Fitting a nanobody to an acidic surface of PTS Man IIB

Aspartate and glutamate are comfortable in water, so a binder that covers them must replace that water with hydrogen bonds or salt bridges while still fitting closely. That is the problem on this acid-rich surface of PTS Man IIB, a phosphotransferase system component from Bacillota. All structures and binding outcomes here are computational estimates, and none has been measured.

The target sequence: MISHYRVDMRVVHGQTTTILKKKFPLNSIIVIDDEIAKDKQMIRLYANTVSGGIKVIVLNTERGFANLKKAEDSKLNYFIIMKTPLTMKKLIQMGYKFKGVVTIGQQFIRDDAPSYLKSVGNTEDEWEAIEYSHNHGTNIVFDPSCKFENISYEKAKTEHDKVMNS

The starting nanobody: QVQLQESGGGLVQPGGSLRLSCAASGLTFSDYAVSWYRQAPGKERELVATTSRSGKWIQYADSVKGRFTISRDNAKNTVSLQMNSLKPEDTAVYYCNLKSRRYDGLSEYWGQGTQVTVSS

Folding the sequences together gives this model.
Amino acid sequence: MISHYRVDMRVVHGQTTTILKKKFPLNSIIVIDDEIAKDKQMIRLYANTVSGGIKVIVLNTERGFANLKKAEDSKLNYFIIMKTPLTMKKLIQMGYKFKGVVTIGQQFIRDDAPSYLKSVGNTEDEWEAIEYSHNHGTNIVFDPSCKFENISYEKAKTEHDKVMNS
Amino acid sequence: QVQLQESGGGLVQPGGSLRLSCAASGLTFSDYAVSWYRQAPGKERELVATTSRSGKWIQYADSVKGRFTISRDNAKNTVSLQMNSLKPEDTAVYYCNLKSRRYDGLSEYWGQGTQVTVSS
């Protein structure tokens, strides 16, 4: 079963995982990211960040796509974590249908990624990926604080458009 | 082969103007956000201005806001920085920077830099 879908640049963060497992059942985390999947040191760091027998599995996008149905059909509870909304769009373009709400967590402010919500900044490409995913049937909310206040896509778009027009 | 060529730097008196240009080749320029950075001797490199792929979003450092204008021409694969009311503290090497996340991971390119010196 997939109990939570998340896009968060911290990927696997101990405090965030502790909060999320109180609300959503969790046995294993699947991280889908093409760059992280090549980085054995980073995979070890994420695996050491979580405790309590929770396994972290890192897959590139192709292997992630091929394994999502197995995670859906499993008796174990999985979190699906993506670092960037670009991965979410790529999975949709490959034919994946998200079976629940995808939560946008923290997206770091960068020189090419202005903030439009507290702790959420996106490049033009990353915002286009969020918009693409929404327009193709994915239910998206924003919760960077992990307080379950869940900002709607419509509110986030309004704030994003204000920033892009200023 | 990707190439970034900055031009337009030089020596100018306080209150003067310069126009920097960055010409790009060997890539799809419209896929990249473009920034100007500067680095003065003994200081860290700092952002001056950024424009998004489409040019719809523009950001300036507070120290240059109202004096500098970034623009891009995707048809000519160029970005420009118009610098007006120049001050001695604007003295630095100015770098063109291209970033894209449309590909797997970050694609990033830097120019070699052009010197701007503001002195009486």
């Amino acid at each position: 079963m997939i109990s939570h879908y998340r896009v968060d640049m911290r990927v696997v963060h101990g405090q965030t995982t502790t909060i999320l497992k109180k609300k959503f059942p969790l046995n294993s985390i699947i991280v889908i990211d093409d760059e992280i999947a090549k980085d054995k040191q980073m995979i070890r760091l994420y695996a050491n960040t979580v405790s309590g027998g929770i396994k972290v599995i890192v897959l590139n996008t192709e292997r992630g796509f091929a394994n999502l149905k197995k995670a859906e059909d499993s008796k174990l509870n999985y979190f699906i974590i993506m670092k960037t909304p670009l991965t979410m769009k790529k999975l949709i373009q490959m034919g994946y249908k998200f079976k629940g709400v995808v939560t946008i967590g923290q997206q770091f402010i960068r020189d090419d990624a202005p903030s439009y919500l507290k702790s959420v900044g996106n490049t033009e490409d990353e915002w286009e990926a969020i918009e693409y995913s929404h327009n193709h049937g994915t239910n998206i909310v924003f919760d960077p604080s992990c307080k379950f206040e869940n900002i709607s896509y419509e509110k986030a778009k309004t704030e994003h458009d204000k920033v892009m027009n200023s | 082969q990707v190439q970034l060529q900055e031009s337009g730097g030089g020596l100018v008196q306080p209150g003067g103007s310069l126009r920097l240009s960055c010409a790009a080749s060997g890539l799809t320029f419209s896929d990249y956000a473009v920034s100007w950075y500067r680095q003065a001797p003994g200081k860290e490199r700092e952002l001056v201005a950024t424009t998004s792929r489409s040019g719809k979003w523009i950001q300036y450092a507070d120290s240059v806001k109202g004096r500098f204008t970034i623009s891009r021409d995707n048809a000519k694969n160029t970005v420009s920085l118009q610098m007006n009311s120049l001050k001695p503290e604007d003295t630095a090497v100015y770098y063109c920077n291209l970033k894209s996340r449309r590909y797997d991971g970050l694609s990033e390119y830097w120019g070699q830099g052009t010197q701007v010196t503001v002195s009486s």

Residues are numbered sequentially along each chain, not by an antibody scheme. Each step makes one mutation in the parent sequence, the best design so far. The starting nanobody has no reliably modelled placement on the target, so its contacts are unknown.

What happens with Trp57Phe, which puts a smaller aromatic ring in the binder's CDR2 loop?

Prediction: affinity decreases. The placement stays uncertain, so no lost contact can be blamed.

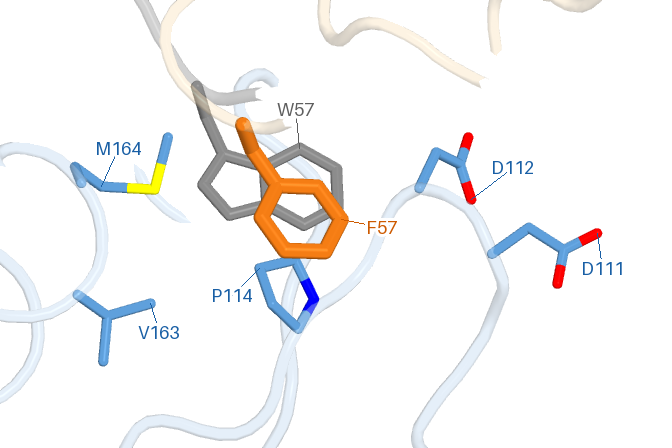
Trp57Phe near target Asp112, Pro114 and Met164, with the old side chain gray, the new one orange and target residues blue, as in all close-ups. Here and below, any dashes link polar atoms that lie close in one sampled model; the text goes by what most predictions agree on, which may be fewer bonds.

Does the binder need the hydroxyl that Ser54Ala removes from CDR2?

Prediction: the alanine variant is a poorer predicted binder. It gives up a hydrogen-bonding group, though no dependable model shows a partner for it.

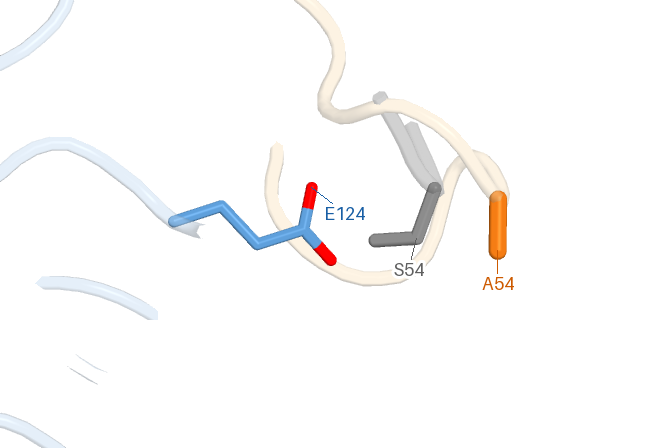
Ser54Ala beside target Glu124.

How does Ser54His fare, offering a larger polar side chain at the same spot?

Prediction: this mutation is predicted to diminish binding, with the pose still unresolved. Both replacements trail serine, which may mean that being small and polar matters here.

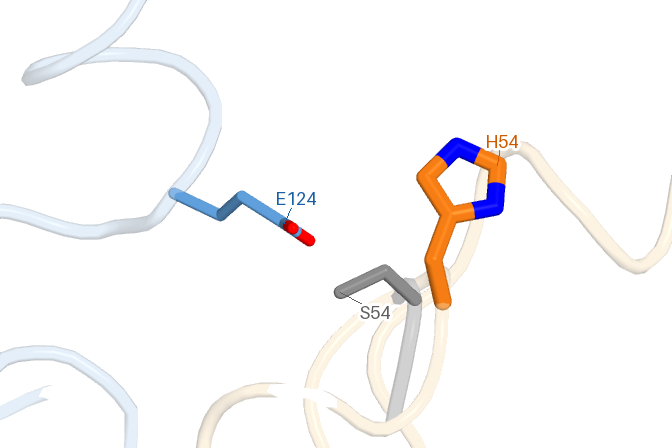
Ser54His beside target Glu124.

What if Ser100Gly loosens the backbone of the binder's CDR3 loop?

Prediction: affinity falls. Extra flexibility can make a loop costlier to order, but without a trustworthy pose that is conjecture.

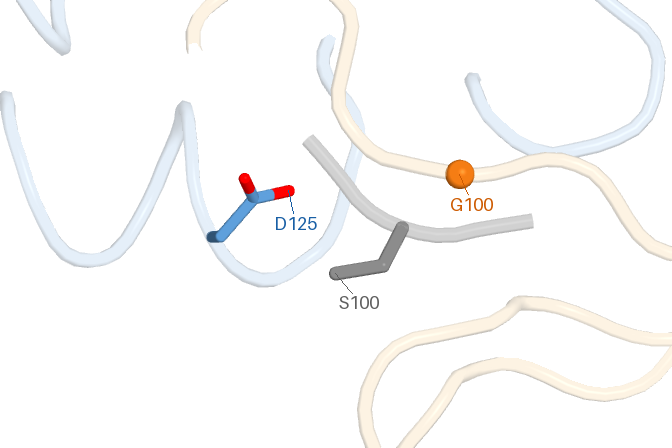
Ser100Gly with target Asp125.

Can lysine stand in for arginine in CDR3, as Arg101Lys?

Prediction: the variant is a poorer predicted binder and has no settled pose. Its charge is unchanged, so arginine's shape or reach may count.

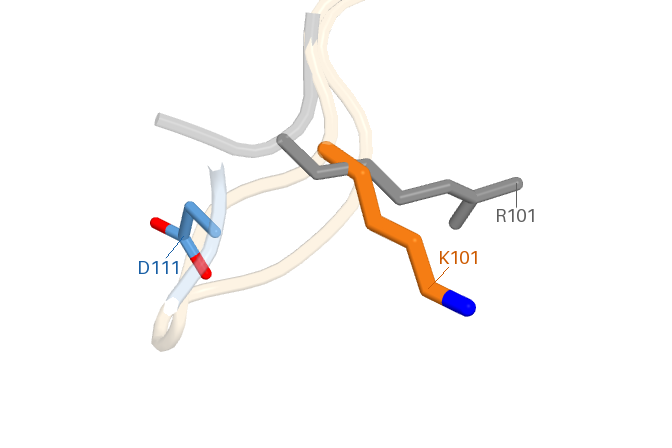
Arg101Lys with target Asp111, the old binder overlaid on the new pose.

What comes of adding a positive charge to CDR2 through Ser52Lys?

Prediction: binding is expected to weaken, and the placement remains doubtful. Opposite charge alone is apparently not enough for this acidic surface.

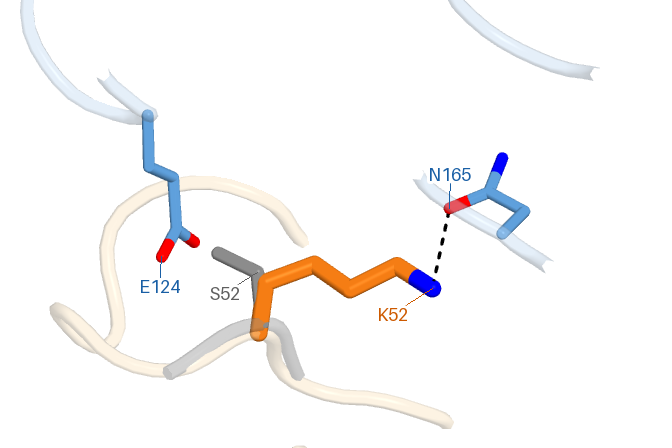
Ser52Lys with target Glu124 and Asn165, the old binder overlaid on the new pose.

How does Trp57Tyr compare, keeping an aromatic ring and supplying a hydroxyl?

Prediction: affinity decreases, with no credible contacts to explain why.

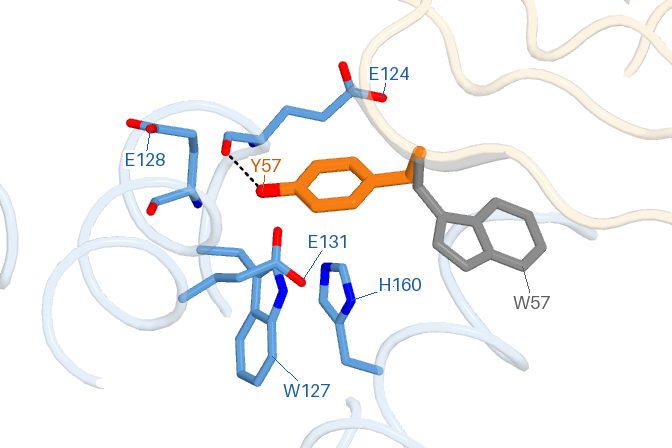
Trp57Tyr with target Glu124, Trp127 and His160, the old binder overlaid on the new pose.

And Trp57Val, which trades the ring for a short branched side chain?

Prediction: valine is also predicted to diminish binding, without a reliable pose. All three substitutes are smaller than tryptophan, suggesting that its broad surface is useful.

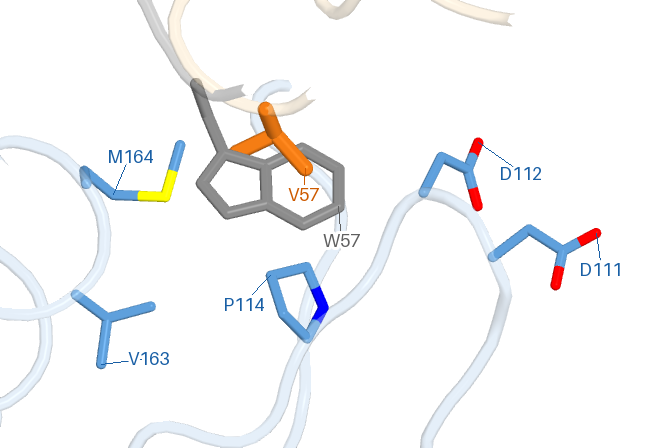
Trp57Val near target Asp112, Pro114 and Met164.

What does Leu106Gln do by making a hydrophobic CDR3 position polar?

Prediction: it gives a poorer predicted binder. The uncertain model offers no explanation, and the starting nanobody remains the parent sequence.

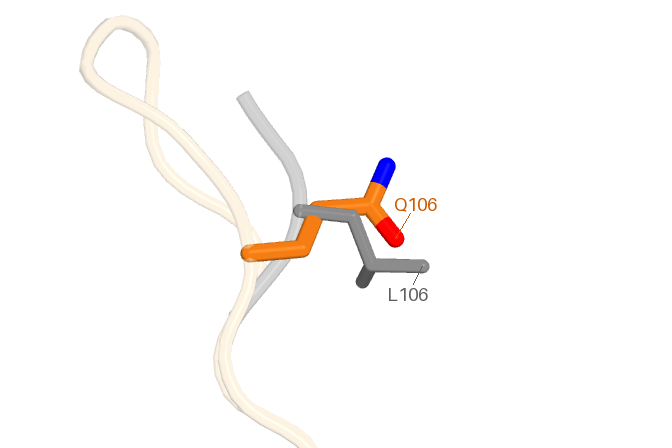
Leu106Gln, with no target residue close enough to draw.

What follows when Arg102Gly strips a long, charged side chain from CDR3?

Prediction: affinity increases greatly, and a confident pose appears. Gly102 only grazes target Leu86, so a new contact is unlikely to explain the gain. More plausibly, arginine was in the way, or glycine lets the loop bend to fit. Arg102Gly is carried into the parent sequence.

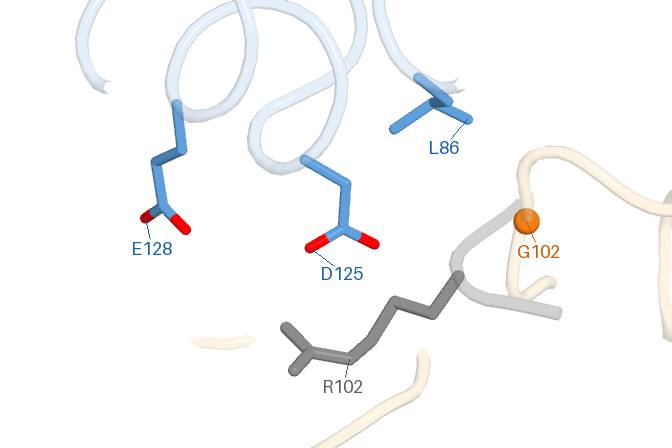
Arg102Gly with target Leu86, Asp125 and Glu128.

Binder Gly105 lightly brushes target Glu35. What is the effect of Gly105Asp?

Prediction: affinity drops sharply, and the pose becomes unreliable. Aspartate could repel Glu35, but any side chain might crowd the loop or restrict its backbone.

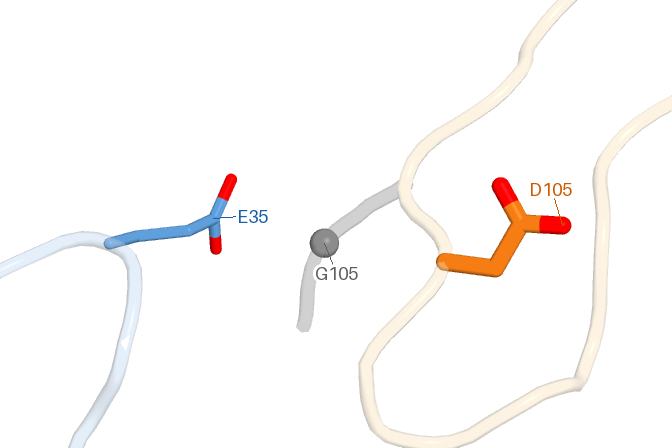
Gly105Asp beside target Glu35, the variant overlaid on the parent's pose.

Binder Arg101 forms a salt bridge with target Asp112 and rests against Thr123, but also lies near the like-charged Arg110. How does Arg101Ser change the balance?

Prediction: serine makes a far poorer predicted binder, with no dependable placement. The salt bridge was probably worth more than any repulsion from Arg110.

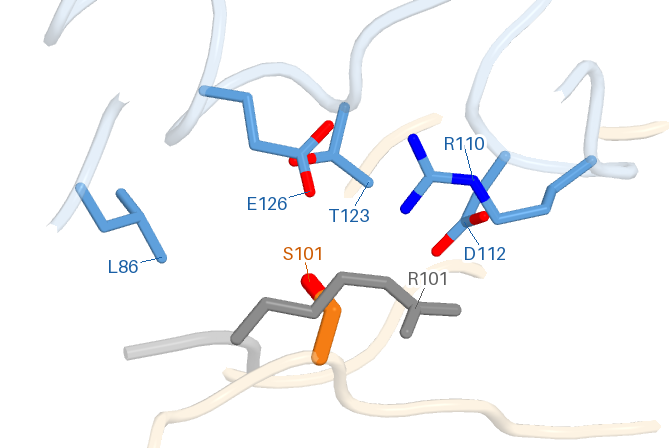
Arg101Ser among target Arg110, Asp112 and Thr123.

Can Arg101Tyr replace that same salt bridge and packing with a bulky, neutral ring?

Prediction: it is predicted to diminish binding greatly, and the pose is again lost. Taken with serine and the earlier lysine, this suggests that neither bulk nor charge alone replaces arginine's flat, hydrogen-bonding guanidinium group.

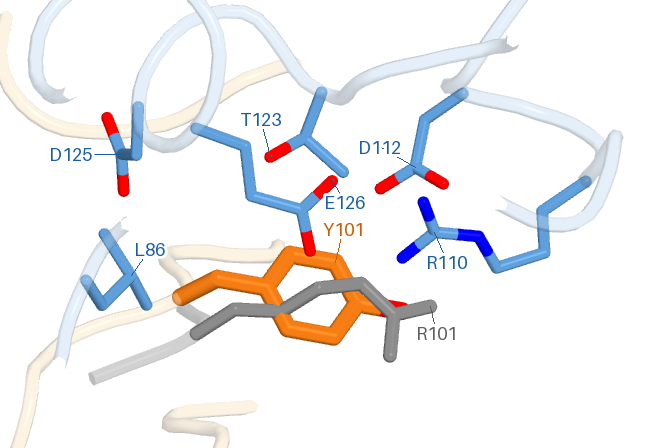
Arg101Tyr among target Arg110, Asp112 and Thr123.

In CDR2, binder Lys56 makes only glancing contact with target Met164. What does Lys56Arg do?

Prediction: it is predicted to boost binding substantially. Arg56 packs against Met164, while binder Trp57 gains contact with target Val163 and binder Lys99 with target Asp112. With the charge unchanged, the likely benefit is a broader packing surface that helps seat the whole binder. Lys56Arg joins the parent sequence.

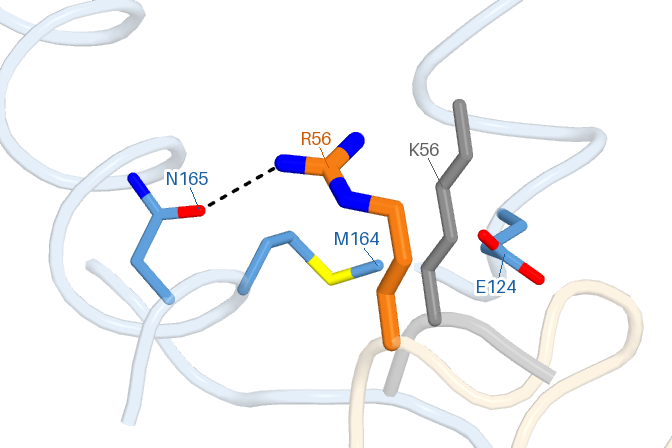
Lys56Arg with target Glu124, Met164 and Asn165.

Binder Gly105 still just touches target Glu35. How does an opposite charge fare there, through Gly105Arg?

Prediction: affinity decreases steeply, and no confident pose survives. Since both charges fare badly, the position probably depends on glycine's small size or backbone freedom.

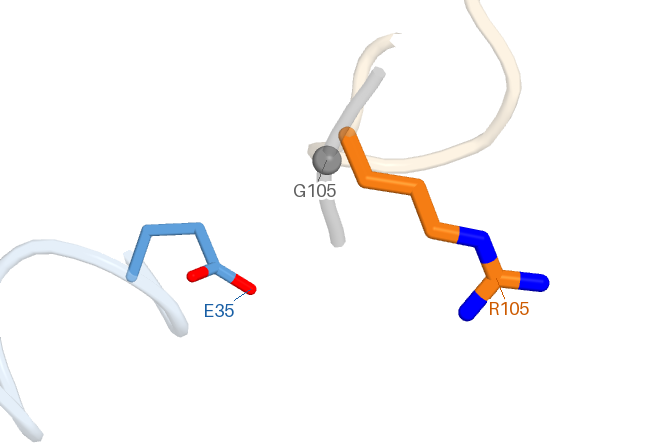
Gly105Arg beside target Glu35.

Binder Arg53 in CDR2 forms salt bridges with target Asp125 and Glu128, packs against Asp125, and has a backbone hydrogen bond with Glu124. What results from Arg53Lys?

Prediction: lysine gives a better predicted binder. It keeps the hydrogen bond and the Asp125 contacts and now packs against Glu124, although the Glu128 bridge disappears, as does binder Trp57's contact with target Val163. A closer fit at Glu124 may outweigh those losses, but the contacts do not settle it. Arg53Lys is kept in the parent sequence.

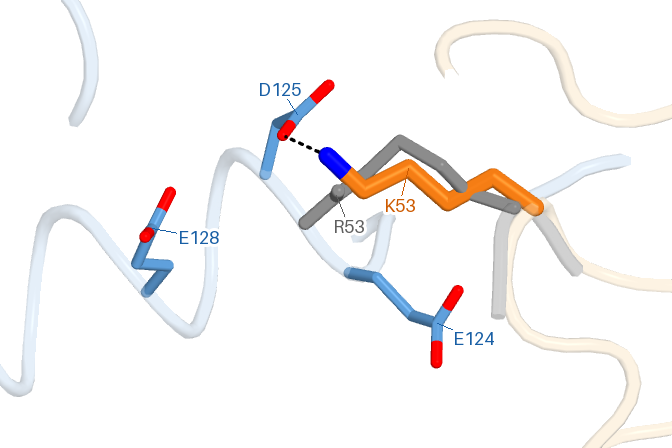
Arg53Lys with target Glu124, Asp125 and Glu128.

Binder Trp57 now lies across target Asp112, Ala113, Pro114 and Met164. How does Trp57Tyr behave in this parent sequence?

Prediction: affinity decreases greatly. Tyrosine still reaches Pro114 and Met164 but leaves Asp112 and Ala113, and binder Thr50 loses its hydrogen bond to the backbone of target Asp111. Tryptophan's fused rings seem to span a patch that smaller side chains cannot, consistent with the earlier substitutions here.

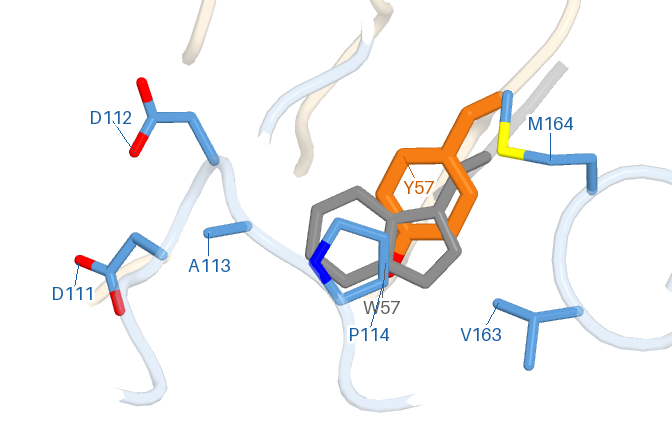
Trp57Tyr with target Asp111, Asp112, Ala113, Pro114 and Met164.

The best design overall carries Arg102Gly, Lys56Arg and Arg53Lys. It is a far better predicted binder than the start, with a confidently modelled interface.

Its sequence: QVQLQESGGGLVQPGGSLRLSCAASGLTFSDYAVSWYRQAPGKERELVATTSKSGRWIQYADSVKGRFTISRDNAKNTVSLQMNSLKPEDTAVYYCNLKSRGYDGLSEYWGQGTQVTVSS

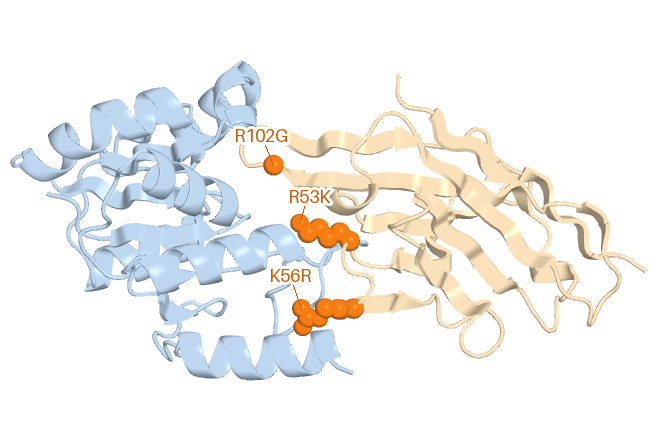
The whole final complex, with the target pale blue, the binder pale orange and side chains that differ from the start as orange spheres.

The predictions favor a binder that meets the target's acidic residues with precisely placed partners. Arginine at binder position 101 pairs with target Asp112, and lysine at 53 with Asp125. The small polar binder residues Ser52 and Ser54 hydrogen bond to target Glu124, while Tyr37 and Thr50 do so with Asp111.

They also favor broad side chains for packing: tryptophan at binder position 57 across target Asp112 to Pro114 and Met164, and arginine at 56 against Met164. Binder Tyr103 covers target Asp34, Thr61, Leu86 and Lys90, though it was never varied, and neither were Tyr37 and Thr50. In CDR3, glycine is preferred at 102 and 105.

The changes to avoid, on these predictions, are shrinking Trp57, replacing Arg101 or the CDR2 serines, giving position 105 a charged side chain, and adding positive charge simply because the target is acidic.